# Nanobody swaps against a bacterial bAvd-like domain-containing protein

The target is a bacterial bAvd-like domain-containing protein.

Target sequence: MNNDFTQNLPIVQRIYGFYKTFHSYLGKFPKSEKYTLGQTIESNTLKMLEEILLVGNSSIDPSLKKDKLILASSKLDLIKLLIRLSYDIKAIDQKGYIALEEMLQEIGKMLGGWIRSIKV

Starting nanobody, numbered sequentially rather than by an antibody scheme: QVQLVESGGGLVQAGGSLRLSCAASGYDLGKDMVGWFRQAPGKEREGVAAMFPFIGLTLYADSVKGRFTISRDKGKNTVYLQMDSLKPEDTATYYCAADIDGRGLIESLQWGQGTQVTVSS

The predicted pose of the binder on its target:
């Protein structure tokens, strides 16, 4: 009997990796944006991670599981927008933007596939 | 050169305890995800516990929650798995694994060679 922990570990690692990578760029944010835009990105990343962990570590109804994953997907969409904004206002450089965007696209593929796999 | 070396496995009676150690050389285990996996004969490798040091998060498989504890000793660059109330179904080879590249891919983790845990009934 395999557990949900093993199945969900890859997406958790990807979200954690995104958070760490973004945090390294946060040190270069202008002060005016670090405690607003930067904190909002970090906060929503951690909230998305929490939603993923709740789904992966509990025997919850498939309908509720799907709802939680859709909430996580909404936070991912917001994070993508805020990363683009960070690049537009030059809080991160092009190299940082490309690296972060690749990570977010990979998370999106995993999350989308997971949502589609849930039968309700 | 990164190396992970597990130790502390052995034979123990059901209800007993063991403490596994994973010592790292060439890499700081506090840097990224590190965890314990196990594989019983004829089964796929499964996750047991993981630590995400940057945000202080620990995770456990439901089958071991409340019985196993992952911890880290910064001074010794070592991660532990305290296994209490052991059951015959915990019998497996236990592996330490770390995300040394920071890529978040299970297939690209750095793995130790494993240590055998056998729980007799």
């Amino acid at each position: 009997m395999n557990n949900d922990f093993t199945q969900n570990l890859p997406i958790v690692q990807r979200i954690y990796g995104f958070y760490k990578t973004f945090h390294s760029y946060l040190g270069k944010f202008p002060k005016s944006e670090k405690y607003t835009l930067g904190q909002t990105i970090e906060s929503n990343t951690l909230k998305m991670l929490e939603e993923i962990l709740l789904v992966g570590n509990s025997s919850i109804d498939p309908s509720l599981k799907k709802d939680k994953l859709i909430l996580a997907s909404s936070k991912l969409d917001l994070i993508k927008l805020l990363i683009r904004l960070s690049y537009d206002i030059k809080a991160i450089d092009q190299k940082g933007y490309i690296a972060l965007e690749e990570m977010l696209q990979e998370i999106g593929k995993m999350l989308g596939g997971w949502i589609r796999s849930i039968k309700v | 050169q990164v190396q992970l070396v597990e130790s502390g496995g052995g034979l123990v009676q059901a209800g007993g305890s063991l403490r596994l150690s994973c010592a790292a050389s060439g890499y700081d285990l506090g840097k990224d995800m590190v965890g314990w996996f196990r594989q019983a004969p004829g089964k796929e490798r499964e996750g047991v516990a993981a630590m995400f040091p940057f945000i202080g998060l620990t995770l456990y498989a439901d089958s071991v929650k409340g019985r196993f504890t992952i911890s880290r000793d910064k001074g010794k660059n070592t991660v532990y798995l305290q296994m209490d109330s052991l059951k015959p179904e915990d019998t497996a080879t236990y592996y330490c694994a770390a995300d040394i590249d920071g890529r978040g891919l299970i297939e690209s983790l750095q793995w130790g060679q494993g240590t055998q845990v056998t729980v007799s009934s």

All structures and binding effects here are inferred by computation, not observed in experiments.

## Design 1: F54L

With the starting nanobody as the parent sequence, F54L lowers predicted affinity for the target. The binder's F54, in CDR2, lies against target Y16, Y19, K20 and H23 and makes a backbone hydrogen bond to Y16. Leucine keeps that bond and the packing on Y16 and K20, but loses Y19 and H23. In this background, the smaller side chain seems to cover less of a largely aromatic patch. The swap is dropped.

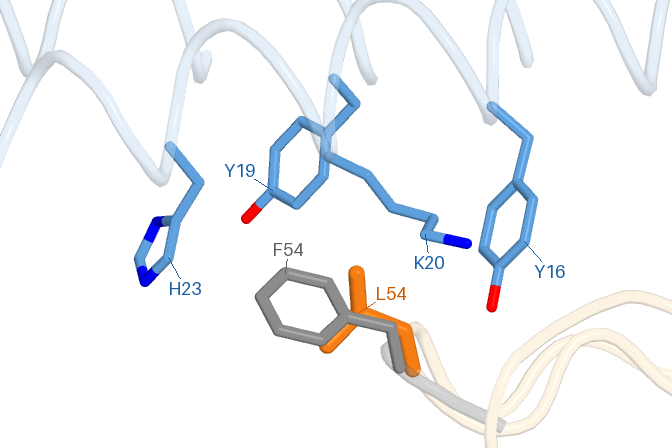
F54L beside target Y16, Y19, K20 and H23, with the old side chain in gray, the new one in orange and target residues in blue. Here and below, any dashes link polar atoms that lie close in one sampled model; the description keeps to bonds found in a majority of the models.

## Design 2: D32M/F54Y/I55W/L109N

Predicted affinity for the D32M/F54Y/I55W/L109N variant goes down relative to the parent sequence. In CDR1, methionine cannot replace the salt bridge from D32 to target K20, and binder K31 loses its backbone hydrogen bond to the same lysine. In CDR2, Y54 only grazes target Y16, while W55 keeps Y16 and trades Y19 for L46 and L49. CDR3 position 109 makes no lasting contact either way.

Elsewhere, binder P53 gains packing on target Y16, binder L105 a backbone hydrogen bond to Q13, and binder E107 a salt bridge to R14. These gains apparently fail to offset the losses around K20, and the parent sequence stays.

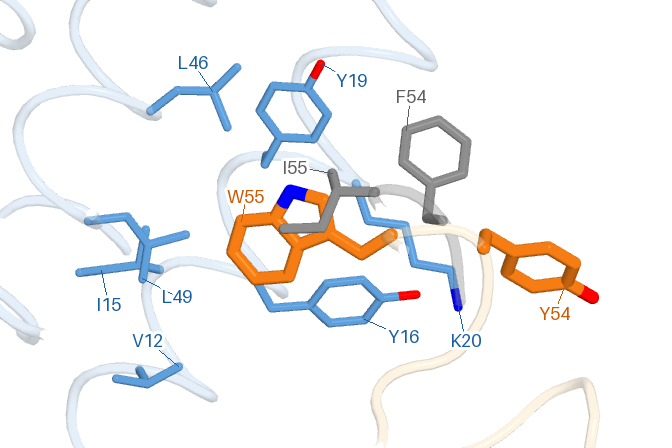
I55W and F54Y with target Y16, Y19, K20, L46 and L49.

## Design 3: F52H/P53T/R103M/L105I

Versus the parent sequence, F52H/P53T/R103M/L105I is predicted to be a much weaker binder. The parent's F52, in CDR2, rests on L9, V12, Q13 and Y16 along a target helix, and its R103, in CDR3, makes a backbone hydrogen bond to target R14. Binder P53 and L105 only brush the target. The variant cannot be placed reliably, so its contacts are unknown. A smaller, polar histidine may suit the F52 site poorly, but that swap is not isolated. Nothing carries forward.

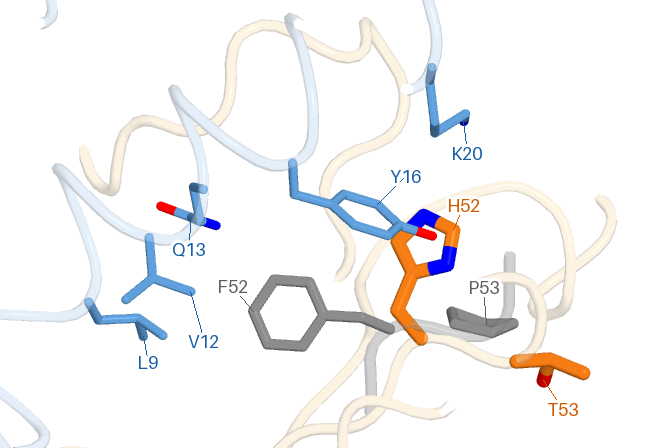
F52H and P53T overlaid on the parent complex, near target L9, V12, Q13 and Y16.

## Design 4: F54G/I55F/L57V/R103P

Following F54G/I55F/L57V/R103P, modelled binding is sharply reduced, and the parent sequence stands. In the parent's CDR2, F54 and I55 share target Y16 and Y19, while L57 meets target L53. No dependable complex emerges for the variant. Glycine removes the ring and loosens the loop, phenylalanine adds bulk beside it, valine shortens the reach of position 57, and proline constrains the CDR3 backbone. Any of these could contribute.

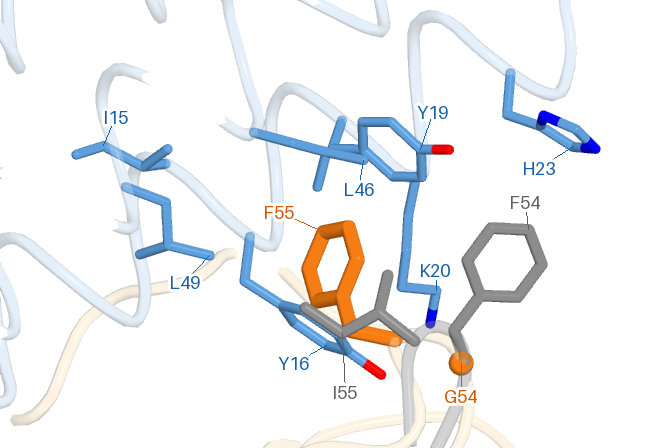
I55F and F54G superimposed on the parent complex, with target Y16, Y19, K20, H23 and L46.

## Design 5: D28T/F54L/R103S/L105R

Here D28T/F54L/R103S/L105R raises predicted binding by a large margin and becomes the parent sequence. In CDR3, L105 only skimmed target R14, whereas R105 packs against it and forms a salt bridge with target E106. Two arginines close together carry an electrostatic cost, which the glutamate may ease. Binder S103 gives up the backbone hydrogen bond to R14 and just brushes target M103. CDR1 position 28 has no stable contact before or after.

Binder L54 now reaches target Y16, Y19, K20 and H23, as phenylalanine did, so leucine's coverage appears to depend on its surroundings. Binder K31 moves its backbone hydrogen bond from target K20 to Y16, and binder M33 gains packing on Y16. Since F54L alone was unfavorable, the gain presumably needs one or more of its companions, though none can be singled out.

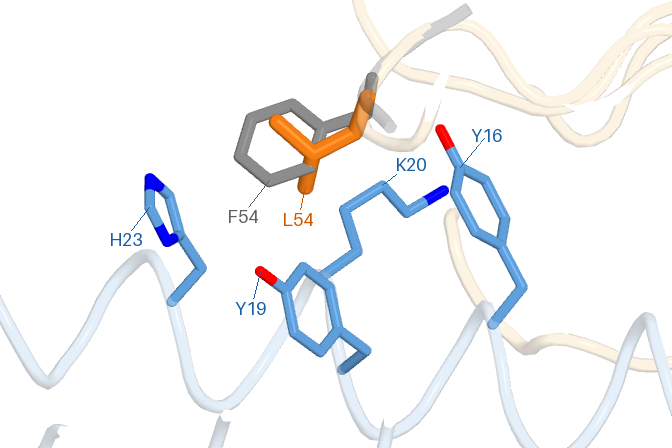
F54L among target Y16, Y19, K20 and H23.

## Design 6: M33I/F52L/P53V/T58H

Computed affinity for M33I/F52L/P53V/T58H is severely compromised relative to the new parent sequence, which is retained. The parent's M33, in CDR1, covers target L9, Q13 and Y16, and its F52 covers L9, V12 and Y16. Binder P53 and T58 offer little direct contact. The variant has no trustworthy placement. Branching at 33 and losing the ring at 52 may spoil a shared packing surface, and removing the proline could reshape CDR2.

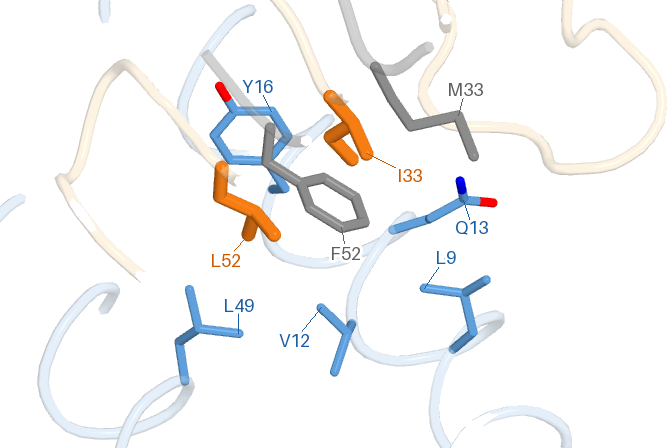
F52L and M33I with target L9, V12, Q13 and Y16.

## Design 7: D32N/F52V/D99V/G104S

Taking the parent sequence as the baseline, D32N/F52V/D99V/G104S greatly lowers expected affinity. Binder D32 and D99, the latter in CDR3, both form salt bridges with target K20, and D99 also packs against and hydrogen-bonds to target Q13. Binder G104 pairs backbone to backbone with target R14.

The variant's arrangement is uncertain, but it neutralizes both acidic partners of K20, shrinks F52 and adds a side chain where the backbones approach closely. Each is a plausible cost, and the swaps are discarded.

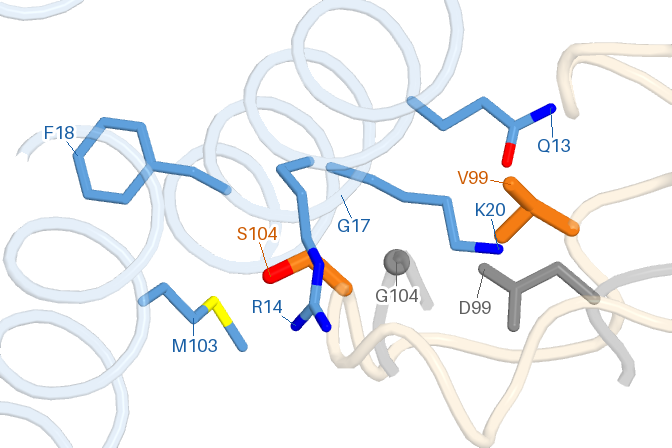
G104S and D99V near target Q13, R14, G17 and K20.

## Design 8: F52T/L57A/L59I/E107D

Predicted affinity for F52T/L57A/L59I/E107D falls steeply, leaving the parent sequence in place. In the parent's CDR2, L57 and L59 both contact target L53, and L59 also meets target F5, adding to the hydrophobic packing of F52. Its E107, in CDR3, forms a salt bridge with target R14. Without a credible model of the variant, the explanation is tentative: threonine and alanine strip away nonpolar surface, isoleucine changes its shape, and aspartate keeps the charge with less reach.

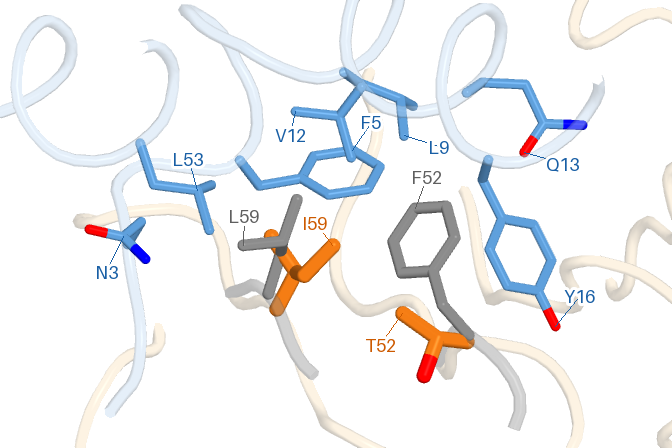
F52T and L59I laid over the parent complex, with target F5, L9, V12, Y16 and L53.

## Design 9: M33N/F52W/T58M/R105W

Against the parent sequence, M33N/F52W/T58M/R105W is expected to bind far more weakly and is set aside. It puts a polar asparagine and a bulkier ring where binder M33 and F52 meet target L9 and Y16. It also removes the charge that binder R105 offers target E106, while position 58 has no regular contact to lose. The new contacts cannot be assigned. Every design replacing F52 so far fares badly, which suggests a close fit, although other swaps always come along.

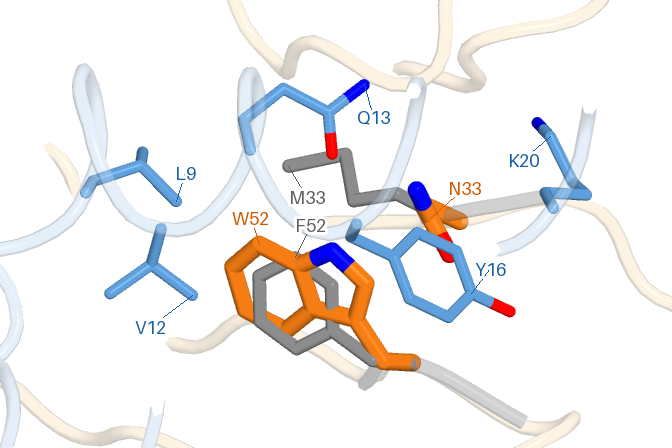
F52W and M33N overlaid on the parent complex, beside target L9, V12, Q13 and Y16.

## Design 10: L54D

After L54D, computed binding is greatly reduced. The parent's leucine sits among the rings of target Y16, Y19 and H23, next to K20. An aspartate might seem a natural partner for that lysine, yet the variant finds no convincing binding mode. It probably loses nonpolar packing and pays to strip water from its charge. As a single swap, it ties the loss to position 54, and leucine stays.

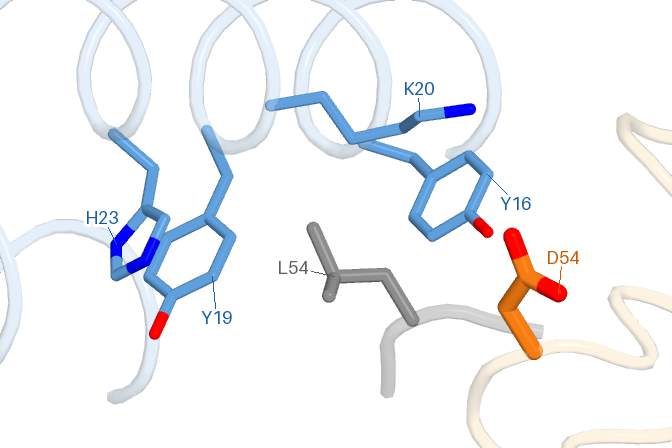
L54D with target Y16, Y19, K20 and H23.

## Design 11: A50D/L57V/I106V/E107Q

Here A50D/L57V/I106V/E107Q lowers predicted binding drastically and is not kept. In the parent, CDR2's A50 contacts target F5, and CDR3's I106 lies on target L9, P10 and Q13. The variant's position on the target is unresolved. Aspartate would bring a charge up against a phenyl ring, the valines trim hydrophobic side chains, and glutamine cannot keep the salt bridge to target R14. Their separate effects are unknown.

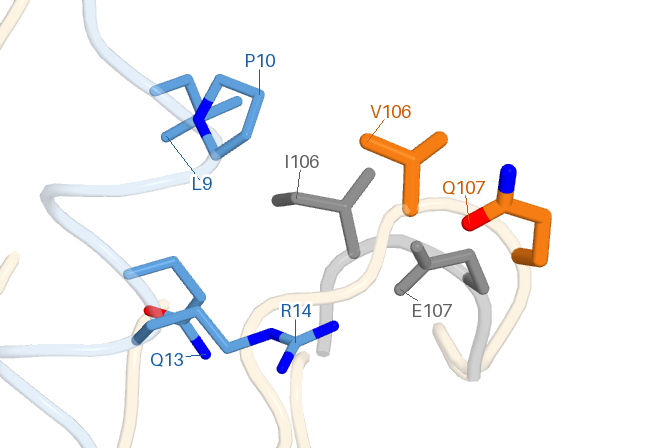
I106V and E107Q superimposed on the parent complex, with target L9, P10, Q13 and R14.

## Design 12: L59F

Modelled affinity for L59F is badly compromised. The parent's L59 fits against target F5 and L53, and with phenylalanine there the complex is no longer predicted with confidence. Both side chains are hydrophobic, so shape is the likelier problem: a larger, rigid ring may not fit where leucine does. The parent sequence keeps L59.

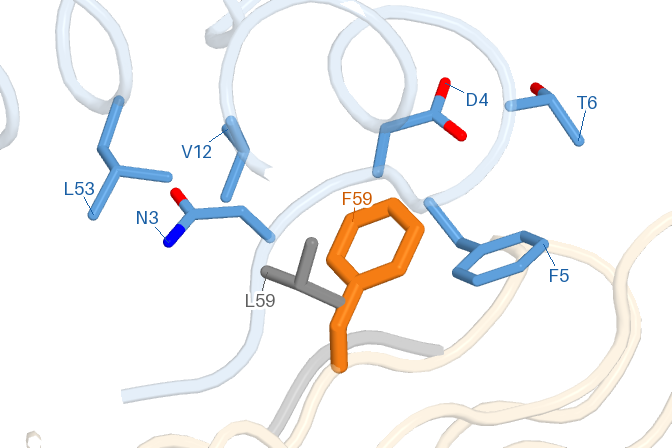
L59F laid over the parent complex, near target F5, T6, V12 and L53.

## Design 13: D32P/I55F/L57Q/D99L

Relative to the parent sequence, D32P/I55F/L57Q/D99L strongly lowers predicted affinity. Both salt bridges to target K20 are again ruled out. Binder I55, which contacts target Y16, Y19 and L46, becomes bulkier, and binder L57 turns polar opposite target L53. No reliable structure distinguishes these effects, though the result agrees with design 7 in suggesting that the aspartates matter. The parent sequence is unchanged.

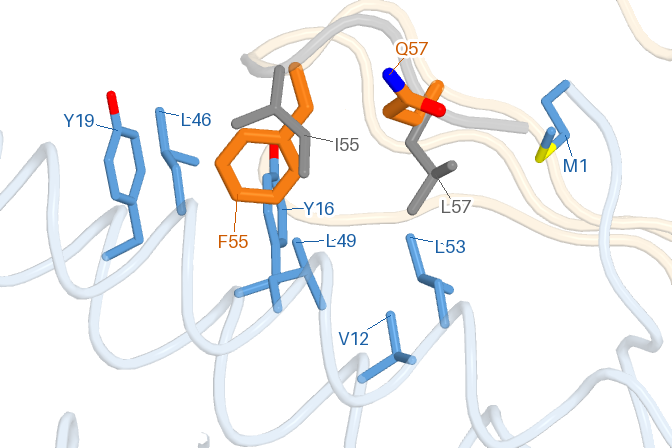
I55F and L57Q overlaid on the parent complex, with target Y16, Y19, L46, L49 and L53.

## Design 14: I100V

Predicted affinity for the I100V variant goes up, and it becomes the parent sequence. Neither isoleucine nor valine at this CDR3 position makes a persistent contact with the target, so the contacts do not explain the gain. The smaller side chain might help the loop settle around binder D99, but that is conjecture.

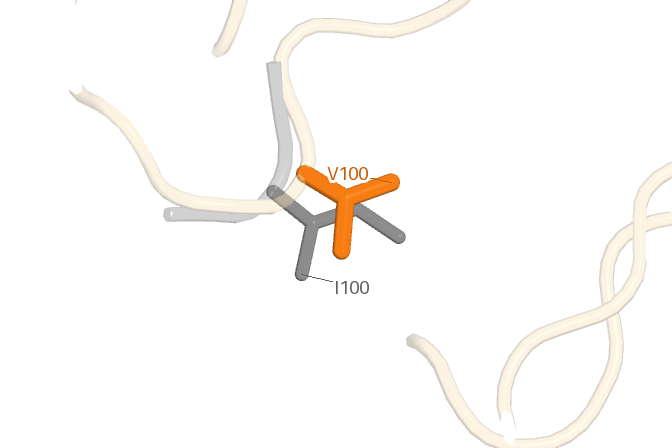
I100V, with no target residue near enough to be drawn.

## Design 15: I55H

Versus that parent sequence, I55H is predicted to be much the weaker binder and is dropped. The binder's isoleucine lies against target Y16, Y19 and L46, while the histidine variant cannot be positioned with any certainty. A flat, polar imidazole is probably a poor substitute for a branched hydrocarbon on this hydrophobic surface.

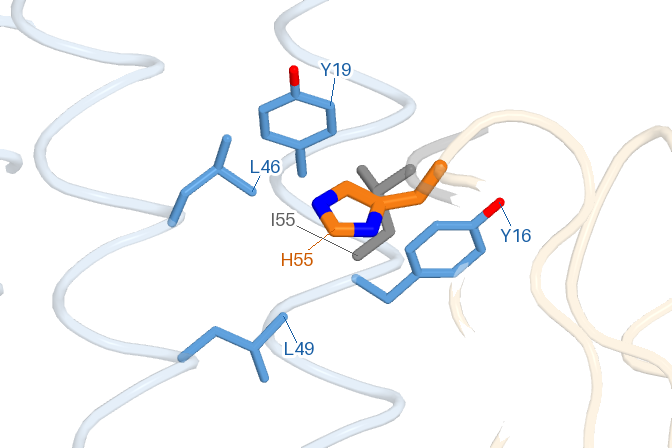
I55H superimposed on the parent complex, beside target Y16, Y19, L46 and L49.

## The resulting nanobody: D28T/F54L/I100V/R103S/L105R

The best overall is design 14, which adds I100V to the swaps of design 5. It is predicted to bind far better than the starting nanobody, with a confidently modelled interface.

Final sequence: QVQLVESGGGLVQAGGSLRLSCAASGYTLGKDMVGWFRQAPGKEREGVAAMFPLIGLTLYADSVKGRFTISRDKGKNTVYLQMDSLKPEDTATYYCAADVDGSGRIESLQWGQGTQVTVSS

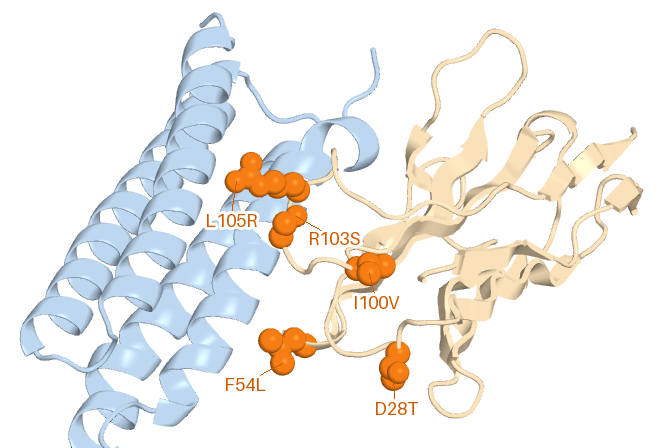
The whole final complex, with the target in pale blue, the binder in pale orange and side chains that differ from the start as orange spheres.

## What this target wants from a binder

The predictions favor a closely fitted hydrophobic surface against the target's helices. Binder M33, F52 and I106, with framework F37, cover the helical face from target L9 to Y16. Binder A50, L57 and L59 cover target F5 and L53. Around target Y16 and Y19, the favored side chains are isoleucine at 55 and a sizeable nonpolar residue at 54, where leucine's success depends on the accompanying swaps.

Around this core, the favored design sets acidic side chains against basic ones: binder D32 and D99 at target K20, and binder E107 at target R14, whose backbone also pairs with binder G104. It carries R105 against R14 too, although the salt bridge to target E106 is not seen in the final model. Valine is preferred to isoleucine at binder position 100 despite making no steady contact.

The clearest things to avoid come from single swaps in the binder: aspartate at 54, histidine at 55 and phenylalanine at 59. With less certainty, because those swaps came in groups, the predictions also disfavor replacing F52 or M33, trimming L57, and removing the acidic partners of target K20.